The target is ClpS from an Acidobacteriota bacterium, an adaptor that delivers proteins to the Clp protease. The site combines loops and helices, with acidic side chains lying beside hydrophobic ones. The binder is a nanobody, numbered sequentially along its chain, as is the target. All structures here are computed, so read every outcome as a prediction and not a measurement.

Target sequence: MTQTITRKEREDRSLEEKAPLFNVVLLNDDDHSYDYVIEMLQKIFCFSWQQAYDHAVEVDFTGRTILITCGLEEAQFARDQVHSYGVDHRIPHCRGSMSAIIEPAEPSAS

Starting nanobody: QVQLVESGGGSVQPGGSLRLSCVVSGYTLSNLRVGWFRQVPGKGLEWVSGIFPSSGNTYYADSVKGRFTISQDNAKNTVYLQMNSLKPEDTAMYYCAAKPSDDYILSRYYYWGKGTQVTVSS

The two are predicted to dock like this:
Amino acid sequence: MTQTITRKEREDRSLEEKAPLFNVVLLNDDDHSYDYVIEMLQKIFCFSWQQAYDHAVEVDFTGRTILITCGLEEAQFARDQVHSYGVDHRIPHCRGSMSAIIEPAEPSAS
Amino acid sequence: QVQLVESGGGSVQPGGSLRLSCVVSGYTLSNLRVGWFRQVPGKGLEWVSGIFPSSGNTYYADSVKGRFTISQDNAKNTVYLQMNSLKPEDTAMYYCAAKPSDDYILSRYYYWGKGTQVTVSS
């Protein structure tokens, strides 16, 4: 059975203000298990298991996954939560948390 | 000594088709996960498509779904990307990348080709 990874369109934001939006992007590495990613994303972002799994697959296969799109302060908070989540004790060579970055969201990205 | 060599790039008009090939040497294709990435000048690498040789499962970015088809030929140790209905926005350097199969831990793509240029313009 062919499984298709579909990046869902970001929710259309209200156009009441032209405040800049930012993507919080999780980056791939060699140091964390699928279980770690799923647990972390469920805890930090309150994702369902399926949403977290889809993100884990996407980051593993594509190198990155957009977790949320939001204002700058919320994005910084989310990135900081990823960076403080801790090591994956399942993986002996793991030295810390996964990495996330913040990037400007494109105005027409939906 | 794992090597990936892409070929099949070129120039084509919008709506045209190209077939890219990625020949793998130094490793058995069925033990790898293989993906296609592309890079447009001024943007970072974008994942395009991937295949799990063990299950035969294929995956596509939303921007290419329905237009591109990834496939493999284990006898030739080759992965293909059939690109149909090409658009100017598909213009990029296309890279084949591979990593050993692993369902437990995340990993970066470890092996990379040098790339093949695809240009879609009138």
């Amino acid at each position: 059975m062919t499984q298709t990874i579909t990046r869902k369109e970001r929710e259309d934001r209200s156009l009441e203000e032209k405040a800049p939006l930012f993507n919080v992007v999780l980056l791939n590495d060699d140091d964390h298990s699928y279980d770690y990613v799923i647990e972390m994303l469920q805890k930090i972002f309150c994702f369902s298991w399926q949403q977290a799994y889809d993100h884990a697959v996407e980051v593993d296969f594509t190198g990155r996954t957009i977790l949320i799109t939001c204002g700058l302060e919320e994005a910084q908070f989310a990135r900081d939560q990823v960076h403080s989540y801790g090591v994956d004790h399942r993986i002996p060579h793991c030295r810390g948390s996964m990495s996330a970055i913040i990037e400007p969201a494109e105005p027409s990205a939906s | 000594q794992v090597q990936l060599v892409e070929s099949g790039g070129g120039s084509v008009q919008p709506g045209g088709s190209l077939r890219l090939s990625c020949v793998v040497s130094g490793y058995t294709l069925s033990n790898l996960r293989v993906g296609w990435f592309r890079q447009v000048p001024g943007k970072g690498l974008e994942w395009v498509s991937g295949i799990f040789p063990s299950s035969g499962n294929t995956y596509y970015a939303d921007s290419v779904k329905g237009r591109f088809t990834i496939s493999q030929d284990n006898a030739k140790n080759t992965v293909y990307l059939q690109m149909n209905s090409l658009k100017p926005e598909d213009t990029a350097m296309y890279y084949c990348a591979a990593k050993p199969s692993d369902d437990y831990i995340l990993s970066r793509y470890y092996y990379w080709g040098k790339g093949t240029q695809v240009t879609v313009s009138s």

At the start, the nanobody's CDR3 loop lies across target residues Asn28, Asp29, Asp30, His32, Tyr34, Val37, Asp60 and Ile91. CDR2 and framework Trp47 rest against the target's Phe61. Each variant is built on the best design so far, called the reference.

## Variant 1

Problem: What happens with T58S/D103N/Y104H/L106F, one mutation in CDR2 and the rest in CDR3?

Solution: The variant underperforms badly in silico. Phe106 keeps leucine's contacts, including those with target Tyr34, Val37 and Asp60, and also reaches Ala56, Val59 and Met98. His104 retains the backbone bond to target Tyr34 but loses Ile91, while positions 58 and 103 remain peripheral. The binder's Trp47 leaves target Phe61, and its Ser107 loses a backbone bond to Asp29. The larger ring may shift the fit.

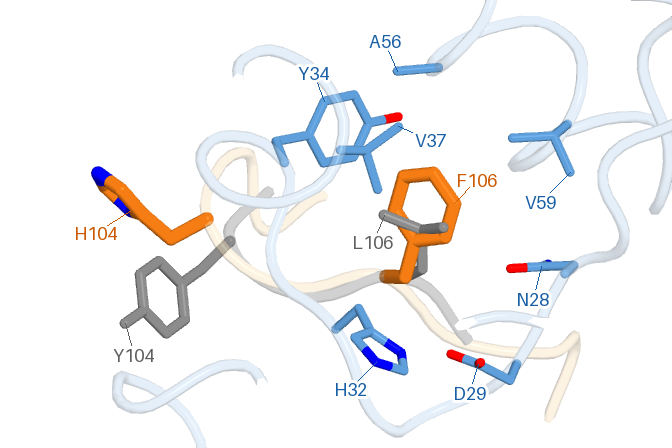
L106F and Y104H near target His32, Tyr34 and Val37, with old side chains gray, new ones orange and target residues blue. The close-ups each come from a single predicted structure, whose polar contacts are dashed; some don't hold up in repeat predictions, and the text doesn't count them.

## Variant 2

Problem: How does CDR3 respond to Y104R/I105F/L106Y/Y109D?

Solution: The modelled interaction gets much weaker, and no reliable pose emerges. The original residues pack against target Ile91, Asp30, Tyr34 and Phe61. Enlarging two aliphatic side chains while swapping two rings for charges probably disrupts that fit.

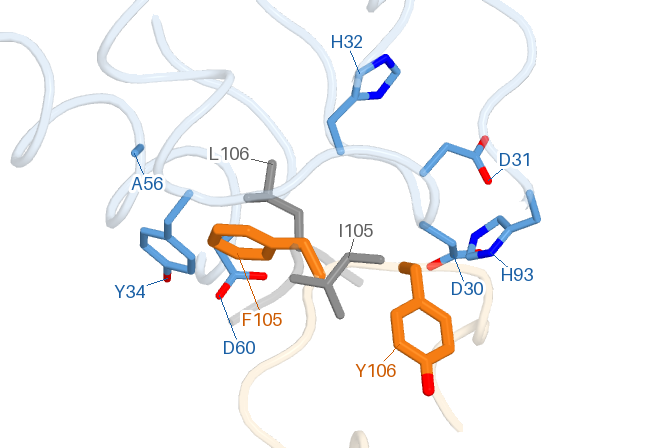
L106Y and I105F, laid onto the reference pose, near target Asp30, Tyr34 and Asp60.

## Variant 3

Problem: Does D103N/S107R, which makes CDR3 more positive, suit this acidic site?

Solution: The pair is expected to hurt greatly. Ser107 bonds through its backbone to target Asn28, Asp29 and Asp60, whereas Arg107 only grazes Asn28, Asp29 and Asp30. Position 103 skims target Tyr34 either way. Arginine may dislodge the backbone, outweighing any charge attraction.

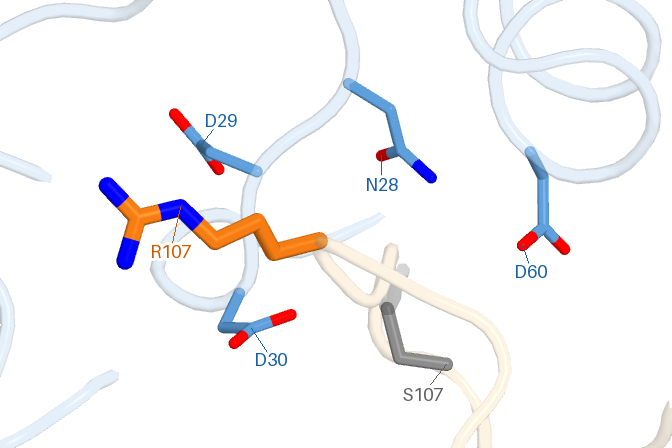
S107R beside target Asn28, Asp29, Asp30 and Asp60.

## Variant 4

Problem: What comes of F52L/I105T, in CDR2 and CDR3?

Solution: It falls far behind the reference in silico, with uncertain placement. Phe52 originally rests on target Phe61, and Ile105 on Asp30 and Ile91. Leucine removes an aromatic ring and threonine trims hydrophobic surface, so either could be responsible.

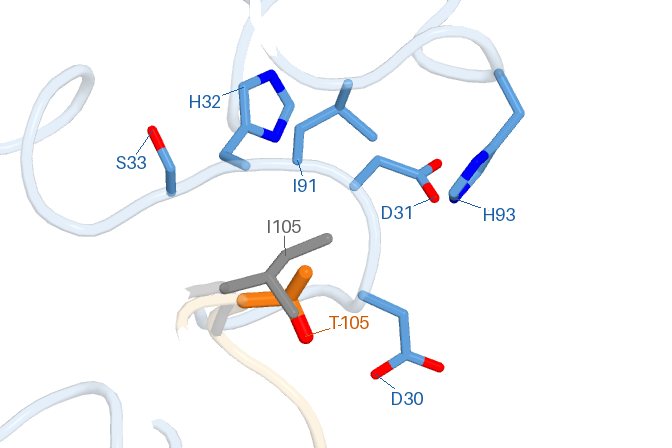
I105T near target Asp30, Ser33 and Ile91.

## Variant 5

Problem: What about F52L/I105P, with proline in CDR3?

Solution: Predicted binding again weakens sharply, without a dependable pose. Proline restricts the backbone where Ile105 meets target Asp30 and Ile91. Since the last variant shares F52L, losing the ring beside target Phe61 is a plausible common cause.

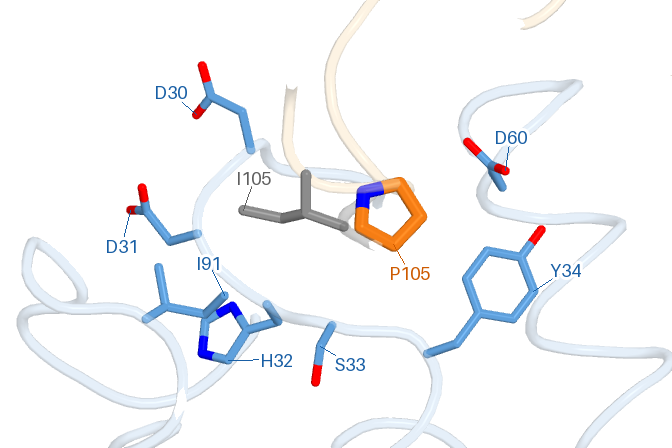
I105P near target Asp30, Ser33 and Ile91.

## Variant 6

Problem: How do the neighboring CDR3 mutations I105P/L106S fare?

Solution: They are expected to hurt severely, and the model cannot settle on a pose. Serine is small and polar, probably a poor substitute for Leu106 against target Tyr34 and Val37. Proline at 105 may add strain.

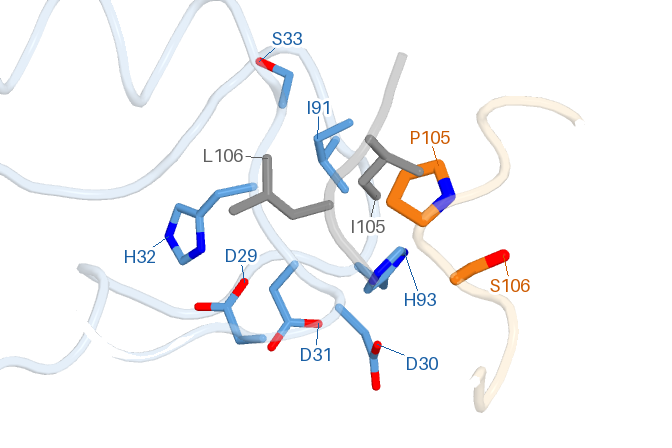
L106S and I105P, laid onto the reference pose, near target Asp30, His32 and Ile91.

## Variant 7

Problem: What follows from F52V/Y59R/L106R/R108G, across CDR2 and CDR3?

Solution: The variant underperforms by a wide margin in silico and has no trustworthy pose. It removes both CDR2 rings on target Phe61 and the Arg108 salt bridge to target Asp30. It also charges the position that faces target Tyr34 and Val37. Any of these could contribute.

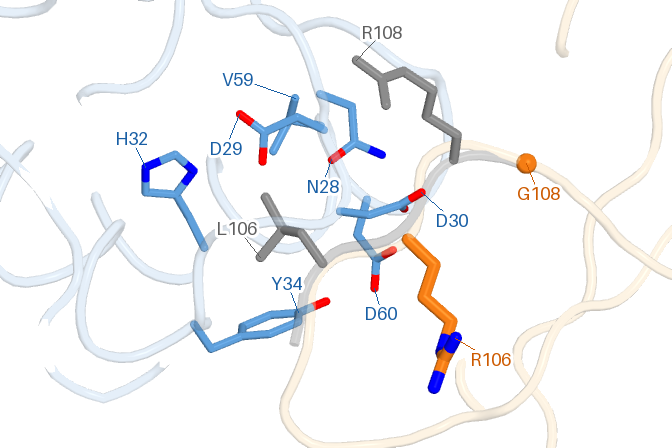
L106R and R108G near target Asp30, Tyr34 and Asp60.

## Variant 8

Problem: What does S30G/N57T/Y104S/L106M do, with mutations in every CDR?

Solution: The modelled interaction gets far weaker, and its geometry is unresolved. Binder positions 30 and 57 have no stable contact in the reference, so suspicion falls on CDR3. Ser104 lacks the ring that meets target Ile91, and flexible Met106 may sit less well against target Tyr34 and Val37.

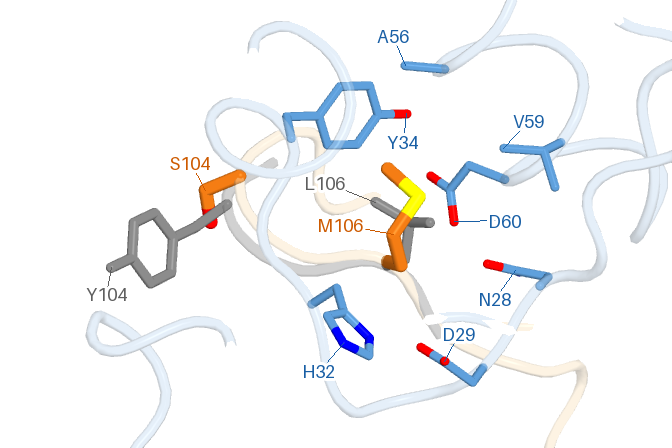
L106M and Y104S near target His32, Tyr34 and Asp60.

## Variant 9

Problem: How does D103P/L106I/R108T, all within CDR3, compare?

Solution: It outperforms the reference in silico and replaces it, carrying all three mutations forward. Ile106 keeps leucine's backbone bond to target His32 and its packing on Tyr34, Val37 and Asp60, and adds packing on Asp29, His32 and Met98. Thr108 exchanges the salt bridge to target Asp30 for a hydrogen bond, retaining the backbone bond there. Pro103 still only brushes target Tyr34 but may stiffen the loop.

The gain comes although Ile105 leaves target Ile91 and Ser107 loses its backbone bond to target Asp29. A closer fit at 106 is a plausible reason, but no mutation is tested alone.

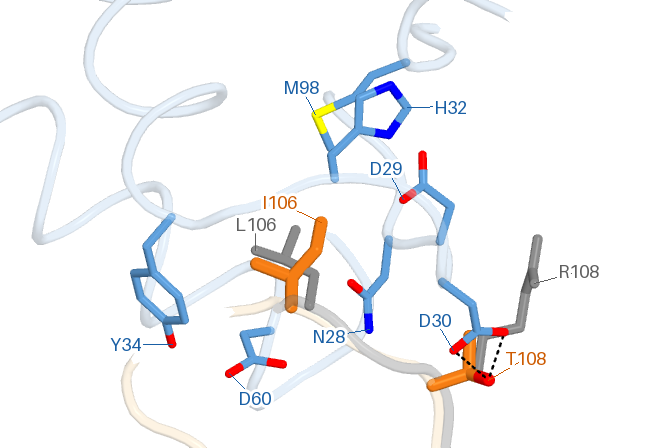
L106I and R108T among target Asp30, His32, Tyr34 and Met98.

## Variant 10

Problem: What is the effect of G50A/I106V/Y110R, in CDR2 and CDR3?

Solution: Together they are expected to hurt substantially. Val106, one carbon shorter, stays with target Tyr34 and Asp60 but no longer packs against Asp29, His32, Val37 or Met98. Arg110 loses tyrosine's light touch on target Asp30. Ala50 gains target Phe61 and Ile105 regains Ile91, but these apparently cannot offset an underfilled hydrophobic patch.

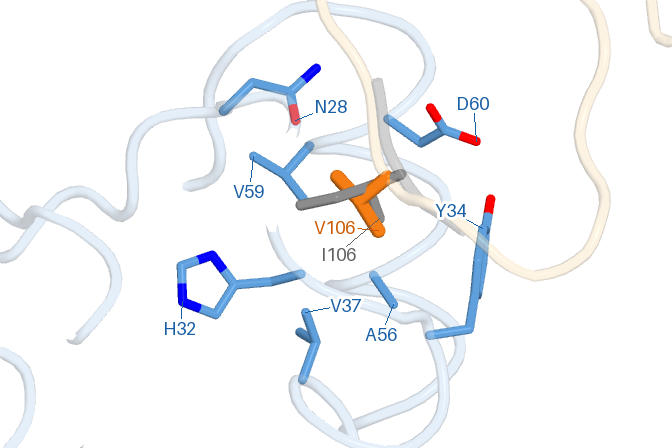
I106V near target Tyr34, Val37 and Asp60.

## Variant 11

Problem: Where does R33F/I105T/I106L/T108G, in CDR1 and CDR3, leave the design?

Solution: It trails far behind in silico, with no convincing pose. Phe33 cannot form arginine's salt bridge to target Asp60, and Gly108 has no hydroxyl for target Asp30. The variant also reshapes position 105, beside target Ser33, and the well-packed 106. The cause cannot be singled out.

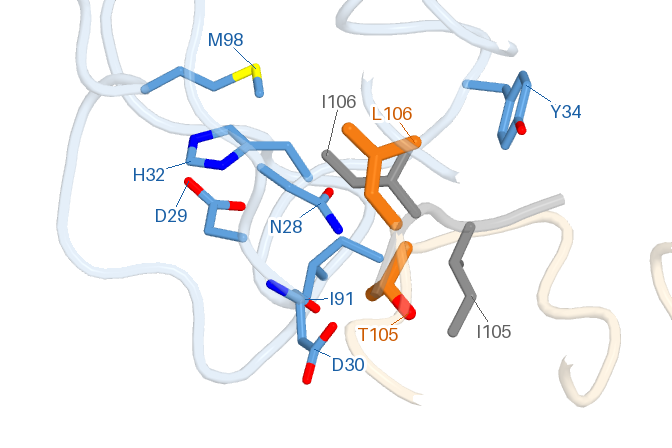
I106L and I105T near target Asp30, Tyr34 and Met98.

## Variant 12

Problem: How does the adjacent CDR3 pair I106L/S107M perform?

Solution: The modelled interaction gets weaker. Leu106 still meets target Tyr34, Val37 and Asp60, but trades packing on Asp29, His32 and Met98 for Asn28 and Ser33. Met107 preserves the backbone bonds to target Asn28 and Asp60. Although Ile105 picks up target Ile91 and Tyr110 picks up Asp30, the result hints that isoleucine fits better at 106, or that 107 needs to be small.

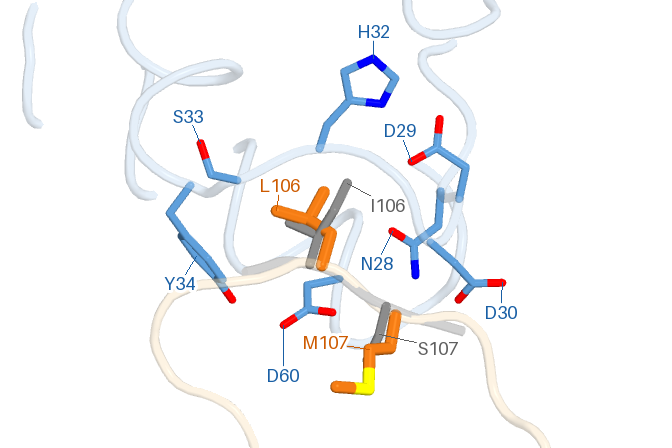
I106L and S107M near target Asn28, His32, Tyr34 and Asp60.

## Variant 13

Problem: What does R33I/Y110H, in CDR1 and CDR3, bring?

Solution: The pair is expected to help, and this variant becomes the reference. Ile33 gives up arginine's salt bridge to target Asp60 and its packing on Phe61, making no lasting contact here. His110 hydrogen-bonds to target Asp30, which tyrosine hardly reaches. That bond may explain the gain, and the lost salt bridge appears dispensable.

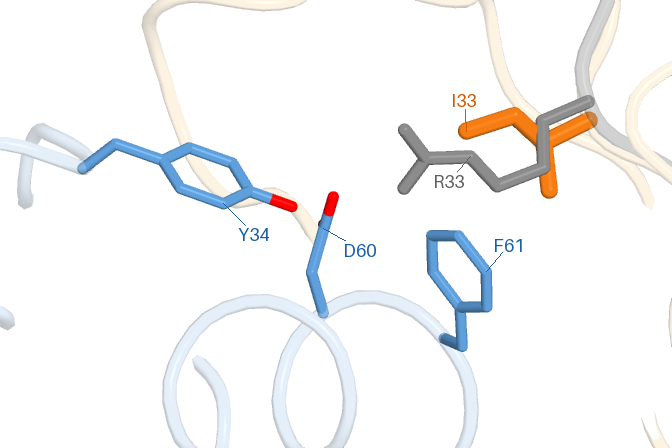
R33I near target Tyr34, Asp60 and Phe61.

## Variant 14

Problem: What happens when D102N/S107D moves a negative charge along CDR3?

Solution: The variant underperforms heavily in silico. Asp107 keeps the backbone bonds to target Asn28 and Asp60 but presses its charge against target Asp30, and His110 loses its bond to that residue. Position 102 skims target Tyr34 before and after, so repulsion at 107 is the likelier cause.

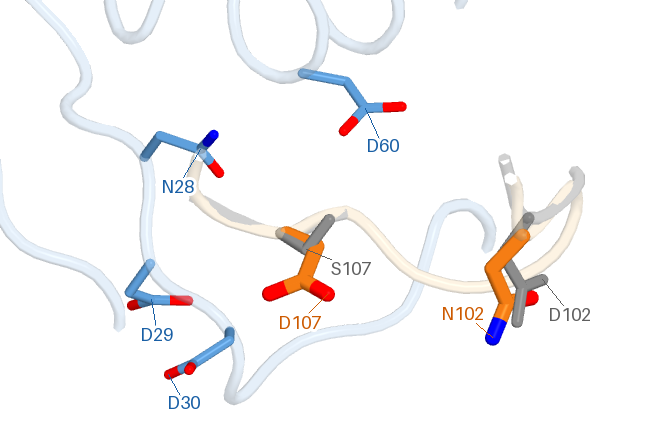
S107D and D102N, with target Asn28, Asp29, Asp30 and Asp60.

## Variant 15

Problem: How does I106L/T108G change the picture in CDR3?

Solution: Predicted binding becomes much weaker, and the pose is uncertain. Ile106 in the reference reaches target Met98, while Thr108 lies against target Asn28, Asp29 and Asp30. Glycine removes that side chain and its hydrogen bond and may loosen the loop, possibly compounding a poorer leucine fit.

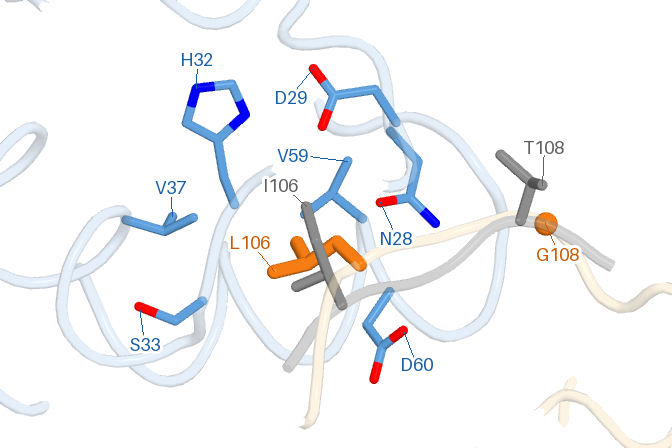
I106L and T108G near target Asn28, Asp29, Val37 and Asp60.

## Variant 16

Problem: What results from F52Y/N57G/Y59G/I105T, mostly in CDR2?

Solution: The modelled interaction gets stronger, making this the new reference. Tyr52 keeps a ring on target Phe61, Gly59 largely gives up that contact, and position 57 stays clear of the target. Thr105 settles against target Ser33, where isoleucine only grazes the surface. These contacts do not clearly explain the gain. They do show that I105T, present in two poorly scoring variants, can be tolerated.

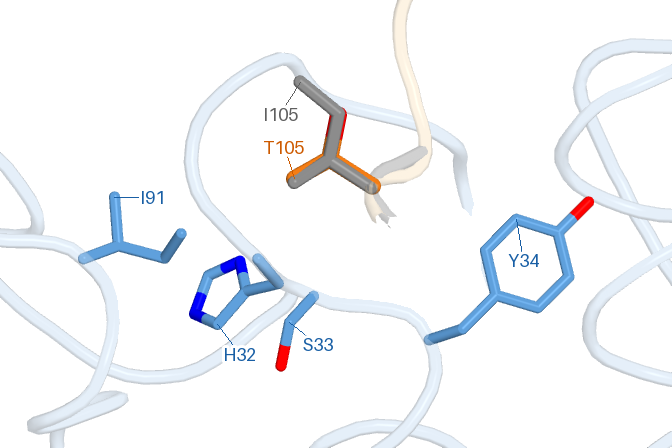
I105T beside target His32, Ser33, Tyr34 and Ile91.

## Variant 17

Problem: How does Y52V/K99T/I106S/Y109F, in CDR2 and CDR3, turn out?

Solution: It is expected to hurt a great deal, and no credible pose is found. Thr99 cannot replace lysine's salt bridge to target Asp60, and Phe109 lacks the hydroxyl that bonds to the backbone of target Phe61. Val52 and Ser106 offer less surface for packing. The losses probably add up.

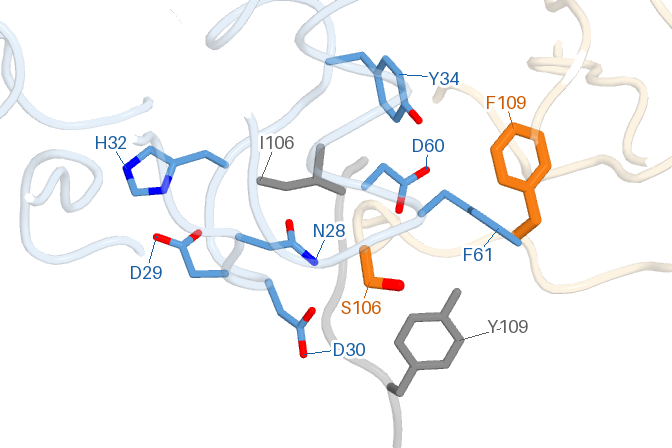
I106S and Y109F near target Tyr34, Asp60 and Phe61.

## What ClpS wants from a binder

Variant 16 is the best design overall. It far outperforms the start in silico and has a confidently predicted interface.

Final nanobody: QVQLVESGGGSVQPGGSLRLSCVVSGYTLSNLIVGWFRQVPGKGLEWVSGIYPSSGGTGYADSVKGRFTISQDNAKNTVYLQMNSLKPEDTAMYYCAAKPSDPYTISTYHYWGKGTQVTVSS

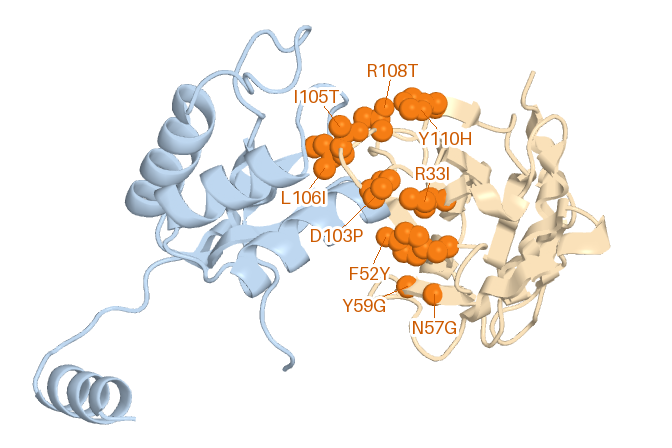
The final complex, with the target pale blue, the binder pale orange and side chains that differ from the start as orange spheres.

The predictions favor a medium-sized hydrophobic side chain at binder position 106, with isoleucine packing against target His32, Tyr34, Val37, Asp60 and Met98. Backbone bonds hold the surrounding loop: Tyr104 to target Tyr34, Ile106 to His32, and Ser107 to Asn28 and Asp60.

Around target Asp30, they favor hydrogen-bond donors such as Thr108 and His110, with a small neutral residue at 107. Lys99 supplies the salt bridge to target Asp60. Target Phe61 is best met by the rings of the binder's Trp47, Tyr52 and Tyr109, joined in the final model by Ile33. The binder's original Arg33, Tyr59 and Arg108 appear replaceable.

The predictions argue against smaller, aromatic or charged residues at 106, bulk or negative charge at 107, glycine at 108 and loss of the ring at 52. Because mutations always come in groups, each of these preferences remains an inference.